# Refining a nanobody against a heavy metal-binding domain, one candidate at a time

The target is a heavy metal-binding domain-containing protein from Hyphomicrobiales, and the binder is a nanobody.

Target sequence: MLVSSNHEIQGSRVVREIGRISAATGWGGVASASSEELRAQALRRLIAKAQDYEADAIVDVDYSVDGIKSCDLSACDLKRVIVSGVAVRLARG

Starting nanobody sequence: EVQLVESGGGLVQAGESLRLSCAASGSTDGINSMGWYRQPPGKQREGVAAIDDDGNPPYAESVKGRFAISKANAKNTVYLQMNSLRPEDTAVYYCKVGRYTREYWGQGTQVTVSS

Predicted structure:
Amino acid sequence: MLVSSNHEIQGSRVVREIGRISAATGWGGVASASSEELRAQALRRLIAKAQDYEADAIVDVDYSVDGIKSCDLSACDLKRVIVSGVAVRLARG
Amino acid sequence: EVQLVESGGGLVQAGESLRLSCAASGSTDGINSMGWYRQPPGKQREGVAAIDDDGNPPYAESVKGRFAISKANAKNTVYLQMNSLRPEDTAVYYCKVGRYTREYWGQGTQVTVSS
């Protein structure tokens, strides 16, 4: 599965746009995983969705963080990472 | 674009209840979370509750047991049931909707709780 933050994949031509998809991590405490780990989890879930749609690539990949305080202590934030992208088919050539 | 329409705010006495509603319209495909935030007078905006399809809704500690978030997916509407209201719950309450990686905010509705 090819993944890009850009609209296009170098060396390939998009022939079909399947659609925009998104995935997210679950809500978790800030001490449980790093930003990089959460982004990786979210991306793995996005790739699994793209594979279910038989996509060749995901373009326009973008991340955001969603957060809420769940307790009175400042260290008790709940966060999740969201990722989105456009699942596409690529040409042979 | 997503348009948000909030309702249900007002002036109540301590111990009473209010229910806030927020309806999303427009481009509602890809909505992945809905939630409520509030800004008390002279304070920063803080999260109150959020809801998605995957797990138990998280709540701010100060509202647990008193507030309940729910949603009606067919209507793209999120609700906040606020019971046992206290003067410290006085704030402008904002609806937030996440669609893909974008977030959209309502205009806010005032909730005032008098003692």

Everything below is computed, not measured: a structure prediction model supplied the complexes, and each effect came from comparing how it rated their interfaces. Residues are numbered sequentially along each chain as shown.

## P58I

The first candidate replaced P58, in the binder's CDR2, with isoleucine. In the starting design this proline rested against W27, in a target loop, and I68, on a neighboring target strand.

As a result of P58I, predicted affinity increased by a large margin, and the substitution was carried forward. I58 kept W27 and I68 and added the target's G67 and L78. Elsewhere, the binder's D52 lost its salt bridge with the target's R80, while N56 gained a backbone H-bond to W27. A likely reason is that isoleucine offered more greasy surface to a largely nonpolar patch.

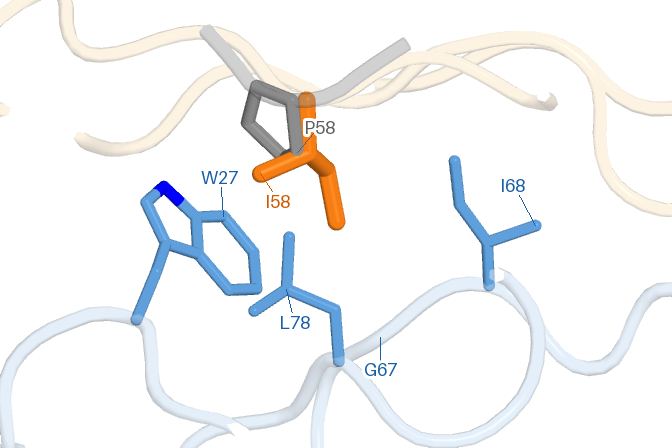
Close-up of P58I, with the old side chain in gray, the new one in orange and the target's W27, G67, I68 and L78 in blue. Dashes in these pictures mark polar contacts in a single prediction; only those that persist from model to model count as bonds in the text.

## N32P + N56Y

Next came a pair of substitutions in the working design. N32, in CDR1, made a backbone H-bond to the target's R80 and packed against I82. N56, in CDR2, made the newly gained backbone H-bond to W27.

Once the N32P + N56Y variant was considered, binding to the target was expected to decrease greatly relative to the working design, which stayed as it was. The model did not settle on a trustworthy placement, so the new contacts cannot be read. Proline has less capacity for backbone H-bonding than other residues, which may have hurt at position 32, but the two changes were not separated.

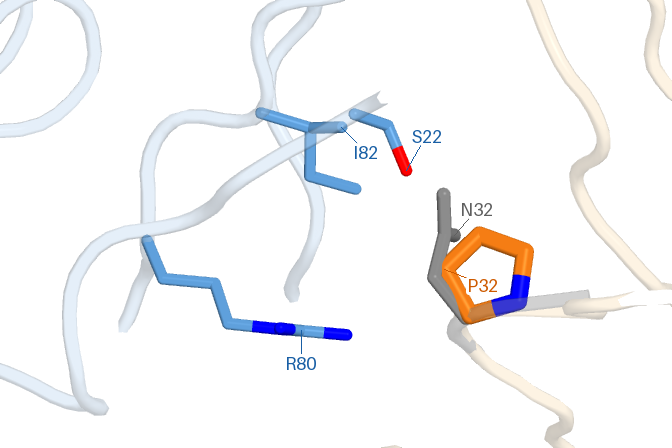
Close-up of N32P, laid onto the earlier design's pose, with the target's S22, R80 and I82.

## Y100L

Y100, in CDR3, lay across the target's R20, I21, S22 and S84, all strand residues. This candidate exchanged its aromatic ring for the smaller, branched side chain of leucine.

Carrying Y100L, the binder was predicted to be severely impaired in binding in relation to the working design, so Y100 was kept. No reliable arrangement emerged for L100. The probable cost was the broad, flat surface of the ring, which leucine cannot replace although it is hydrophobic.

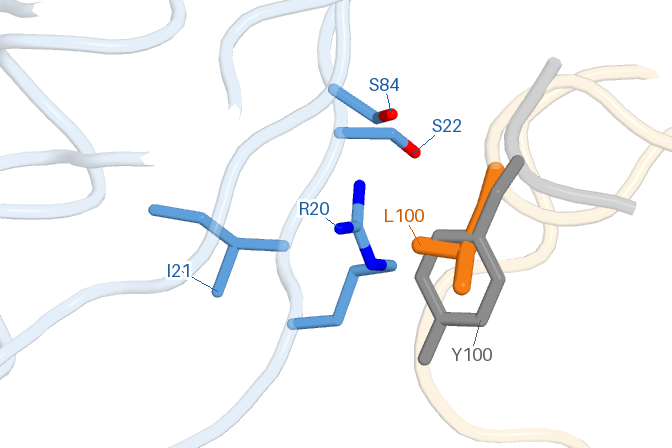
Close-up of Y100L, with the target's R20, I21, S22 and S84.

## D53S + I58Y

Two CDR2 residues changed together here. D53 had no steady contact with the target. I58, gained earlier, packed against the target's W27, G67, I68 and L78.

Carrying D53S + I58Y, the binder was predicted to attach to the target much less firmly, and neither substitution was kept. The predicted pose was too uncertain to show what S53 or Y58 touched. The loss of I58 is the more obvious suspect, since D53 did little at the interface, but this pair alone could not settle the matter.

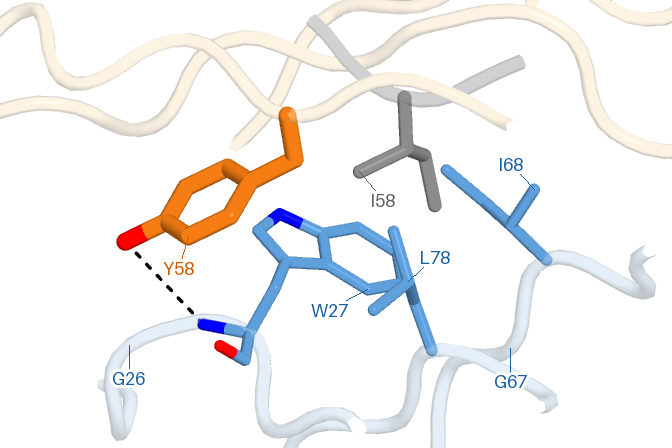
Close-up of I58Y, with the target's G26, W27, G67, I68 and L78.

## Y100W

Position 100 was then revisited with a larger aromatic residue. Y100 still covered the target's R20, I21, S22 and S84.

As a result of Y100W, predicted affinity increased, a plain gain though not a dramatic one, and W100 joined I58 in the working design. The tryptophan packed against R20, I21 and S22, while S84 dropped out of its contacts. The neighboring T101 gained packing against the target's D62. Tryptophan's larger aromatic surface may explain the improvement, in keeping with the poor showing of leucine.

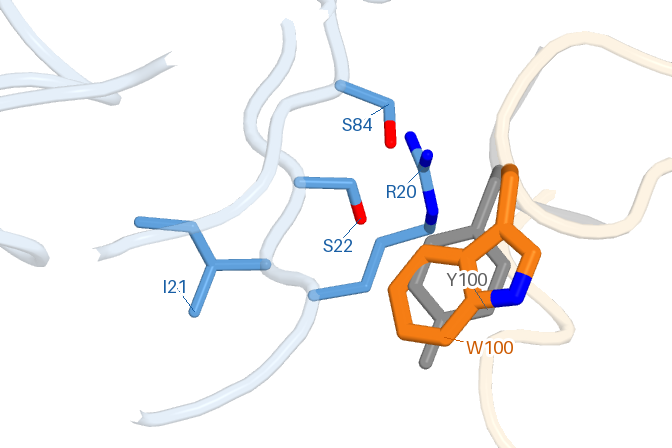
Close-up of Y100W, with the target's R20, I21, S22 and S84.

## I58T

This substitution kept a branched side chain at position 58 but made it smaller and more polar. Beforehand, I58 packed against the target's W27, I68 and L78.

Once the I58T variant was considered, binding to the target was expected to decrease sharply relative to the working design, and I58 stayed. The contacts of T58 could not be assigned with confidence. Threonine's hydroxyl group probably suited this nonpolar surroundings poorly, and its hydrophobic surface is smaller than isoleucine's.

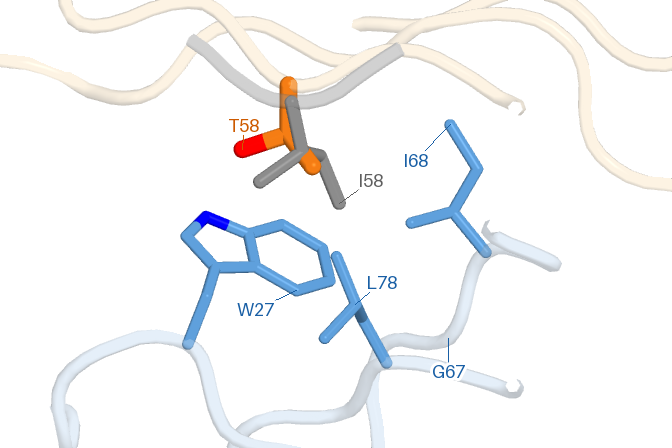
Close-up of I58T, with the target's W27, G67, I68 and L78.

## S33K + P57L

S33, in CDR1, made an H-bond to D66 on a target strand. P57, in CDR2, only grazed W27. This candidate put a long, positively charged side chain at the first position and a flexible hydrophobic one at the second.

Carrying S33K + P57L, the binder was predicted to be badly impaired in binding in relation to the working design, and both original residues were retained. The model gave no dependable view of the altered interface. Lysine's charge is opposite to that of D66, so charge alone would not have foretold the loss. Its much greater size may have been the problem, but P57L could equally have contributed.

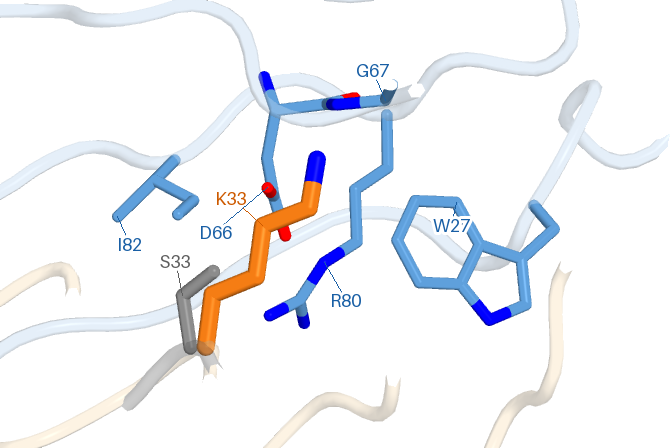
Close-up of S33K, laid onto the earlier design's pose, with the target's W27, D66, G67, R80 and I82.

## P57I

Here position 57 was changed alone. P57 sat beside the valuable I58 and made only slight contact with the target's W27.

Carrying P57I, the binder was predicted to attach to the target far less firmly, so the proline remained. Again, the placement was too doubtful to list new contacts. P57 touched so little that lost packing is a weak explanation. Proline is unusually rigid, and its replacement may have disturbed the shape of the loop.

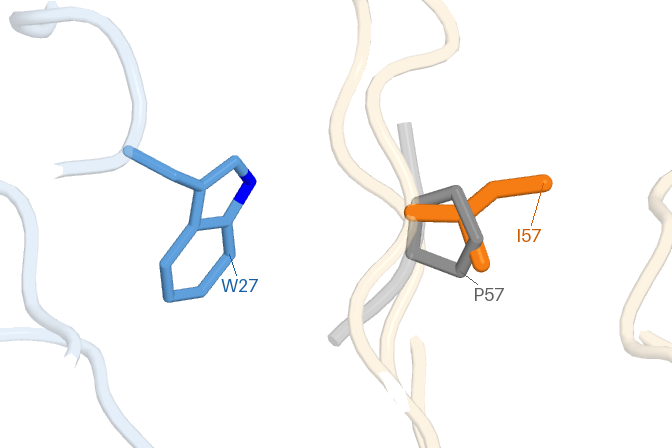
Close-up of P57I, with the target's W27.

## N32D

N32 now made an H-bond to the target's S22 as well as its backbone H-bond to R80 and its packing against I82. The substitution to aspartate changed little in size but introduced a negative charge.

As a result of N32D, predicted affinity decreased by a wide margin, and N32 was kept. With no well-defined pose, the contacts did not explain the result. The nearby target residue R80 is positively charged, so a simple charge argument would, if anything, have pointed the other way.

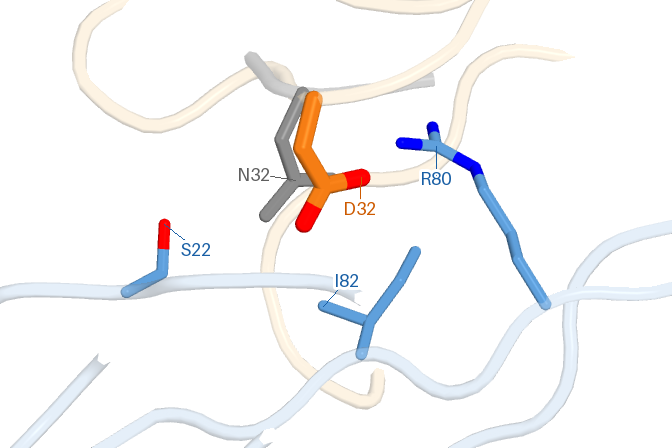
Close-up of N32D, laid onto the earlier design's pose, with the target's S22, R80 and I82.

## I58Y

Tyrosine returned to position 58, this time without a change at D53. The isoleucine it replaced was packed against the target's W27, I68 and L78.

Once the I58Y variant was considered, binding to the target was expected to decrease heavily relative to the working design, and I58 was retained. Y58 kept only W27. The binder's Y37 lost its packing against I68, and N56 lost its backbone H-bond to W27. The bulkier, more polar tyrosine was probably a poor match for this patch. This result also showed that the substitution was harmful without D53S.

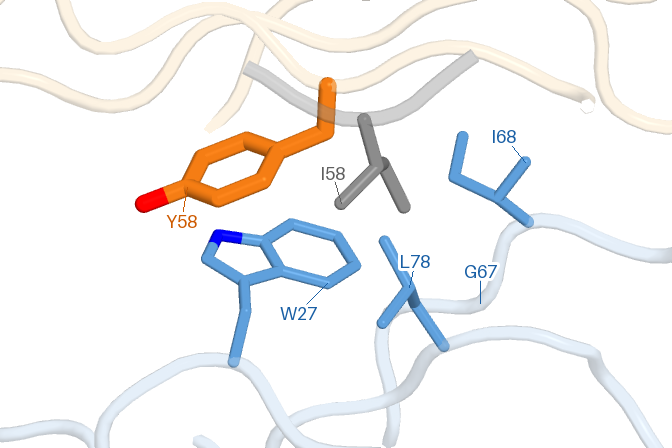
Close-up of I58Y, with the target's W27, G67, I68 and L78.

## P57V + Y59F

These two CDR2 residues flanked I58. P57 lightly touched the target's W27, and Y59 had marginal contact with I68, S70 and L78. The phenylalanine differed from tyrosine only in lacking the hydroxyl group.

Carrying P57V + Y59F, the binder was predicted to be strongly impaired in binding in relation to the working design, and neither substitution was adopted. The modelled interface was not clear enough to interpret. Losing the rigid proline may again have mattered, as with P57I, but the share due to Y59F is unknown.

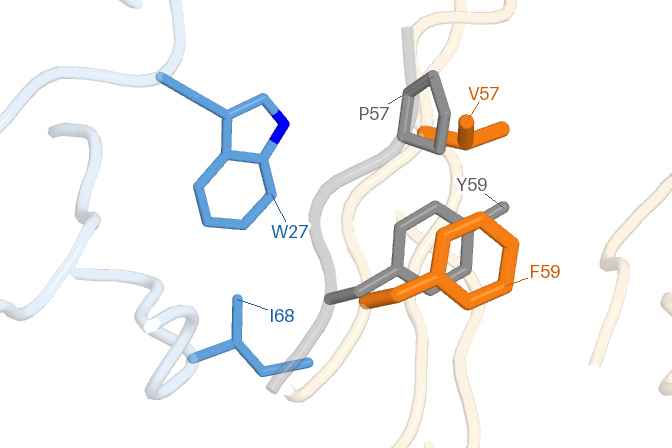
Close-up of P57V + Y59F, with the target's W27 and I68.

## A50V + G98I

A50, in CDR2, packed against the target's W27, while G98, in CDR3, had no steady contact with the target. Both substitutions added hydrophobic bulk.

Carrying A50V + G98I, the binder was predicted to attach to the target more firmly, a plain gain, and both substitutions entered the working design. V50 stayed against W27, and I98 made new contacts with the target's D66 and I82. T101 gained packing against I82 but lost D62, and K96 lost its salt bridge with D66. Added nonpolar contact may have outweighed that loss, though the two substitutions were not tested apart.

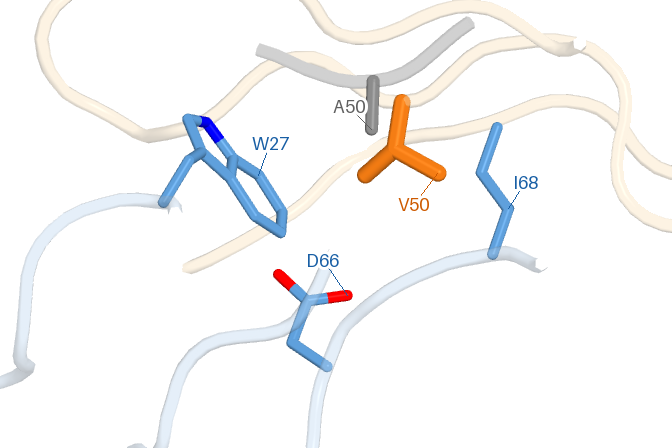
Close-up of A50V, with the target's W27, I68 and D66.

## N32D + I98H

This candidate combined the earlier aspartate with a histidine at the newly filled position 98. N32 contacted the target's S22, R80 and I82, and I98 packed against D66 and I82.

As a result of N32D + I98H, predicted affinity decreased greatly, and both residues were left as they were. Strikingly, D32 and H98 kept the same listed contacts as their predecessors. The only recorded loss was I58's packing against G67. The contacts therefore do not account for the size of the drop, nor do they show which substitution was responsible.

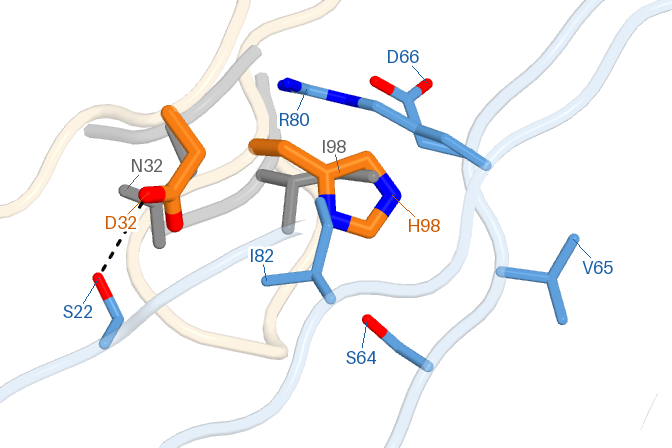
Close-up of N32D + I98H, with the target's S22, S64, V65, D66, R80 and I82.

## Y59V

Y59 was now tested alone, with its ring replaced by a small hydrophobic side chain. It made only glancing contact with the target's I68 and S70.

Once the Y59V variant was considered, binding to the target was expected to stay level with the working design, which was left unchanged. V59 grazed the same two residues. A side chain contributing so little to the interface probably had little to lose.

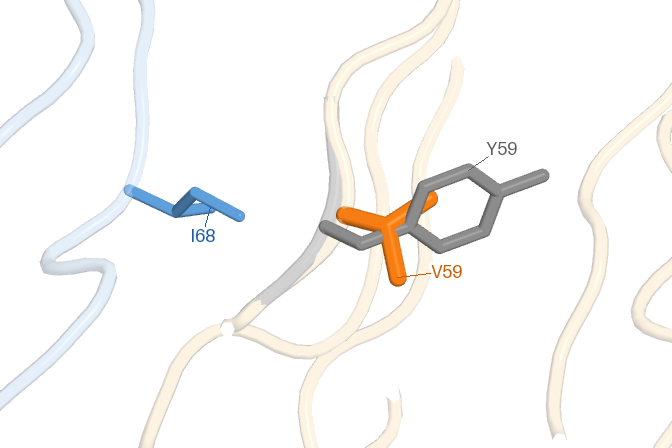
Close-up of Y59V, with the target's I68.

## I98F

The next candidate enlarged the hydrophobic side chain at position 98. I98 was packed against the target's D66 and I82.

Carrying I98F, the binder was predicted to be greatly impaired in binding in relation to the working design, so the isoleucine stayed. Yet F98 kept both contacts and added S64 and V65, while D52 regained a salt bridge with R80. On contacts alone this looked like an improvement, so they do not explain the outcome.

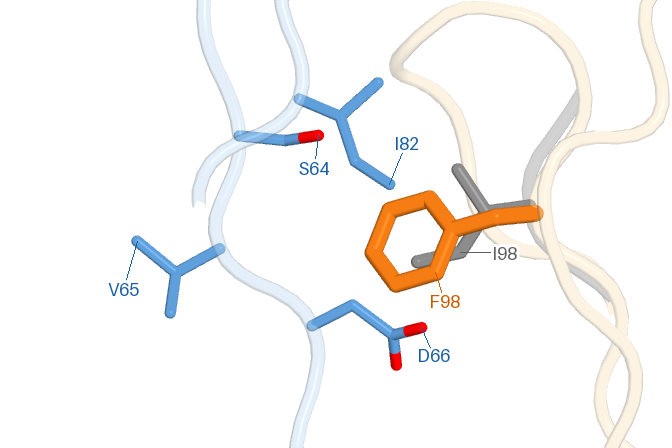
Close-up of I98F, with the target's S64, V65, D66 and I82.

## I58V

The last candidate shortened I58 slightly while keeping it branched and hydrophobic. I58 packed against the target's W27, G67, I68 and L78.

Carrying I58V, the binder was predicted to attach to the target with equal firmness, and I58 was kept. V58 still packed against W27, I68 and L78, losing only G67. Its similar nonpolar character probably preserved most of what the patch required.

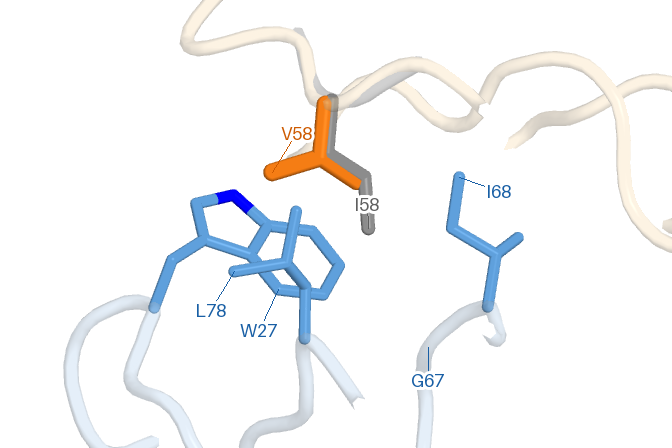
Close-up of I58V, with the target's W27, G67, I68 and L78.

## The final design

The best design overall carried P58I + Y100W + A50V + G98I, and its binding was predicted to be far stronger than that of the starting nanobody.

Final nanobody sequence: EVQLVESGGGLVQAGESLRLSCAASGSTDGINSMGWYRQPPGKQREGVAVIDDDGNPIYAESVKGRFAISKANAKNTVYLQMNSLRPEDTAVYYCKVIRWTREYWGQGTQVTVSS

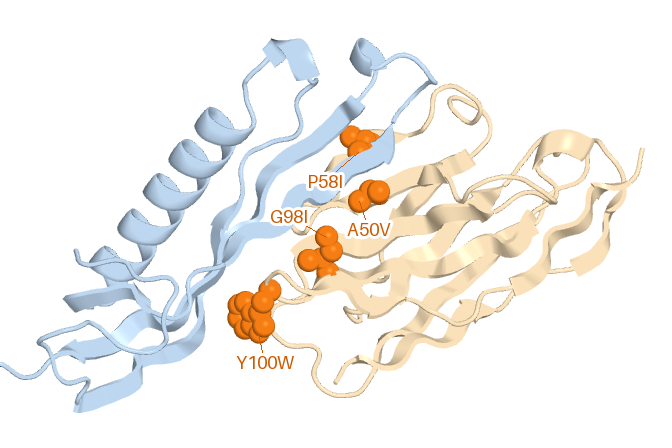
The whole final complex, with the target in pale blue, the binder in pale orange and the side chains that differ from the start as orange spheres.

## What this target wants from a binder

The predictions favor a medium-sized, branched, hydrophobic side chain at binder position 58, facing the target's W27, G67, I68 and L78. Isoleucine and valine were rated alike, whereas threonine and tyrosine fared much worse. At position 100, they favor a broad aromatic residue over R20, I21 and S22: tryptophan surpassed tyrosine, and leucine did poorly.

Valine at position 50, against W27, and isoleucine at position 98, against D66 and I82, were favored as a pair, so their separate contributions remain unknown. Once isoleucine was in place at 98, phenylalanine was a poor substitute; histidine was tried only alongside N32D.

The polar contacts deserve care as well. The predictions favor keeping N32, which reaches S22, R80 and I82, since aspartate alone was costly. S33, bonded to D66, is also best left alone, although its lysine variant was tested only with a second change. P57 is worth preserving despite its slight contact: isoleucine there was harmful by itself, and leucine and valine appeared only in poor combinations. Y59 tolerated valine.

The broader lesson is to match greasy patches with side chains of suitable size, avoid adding polarity at position 58, and not judge a substitution by its number of contacts alone.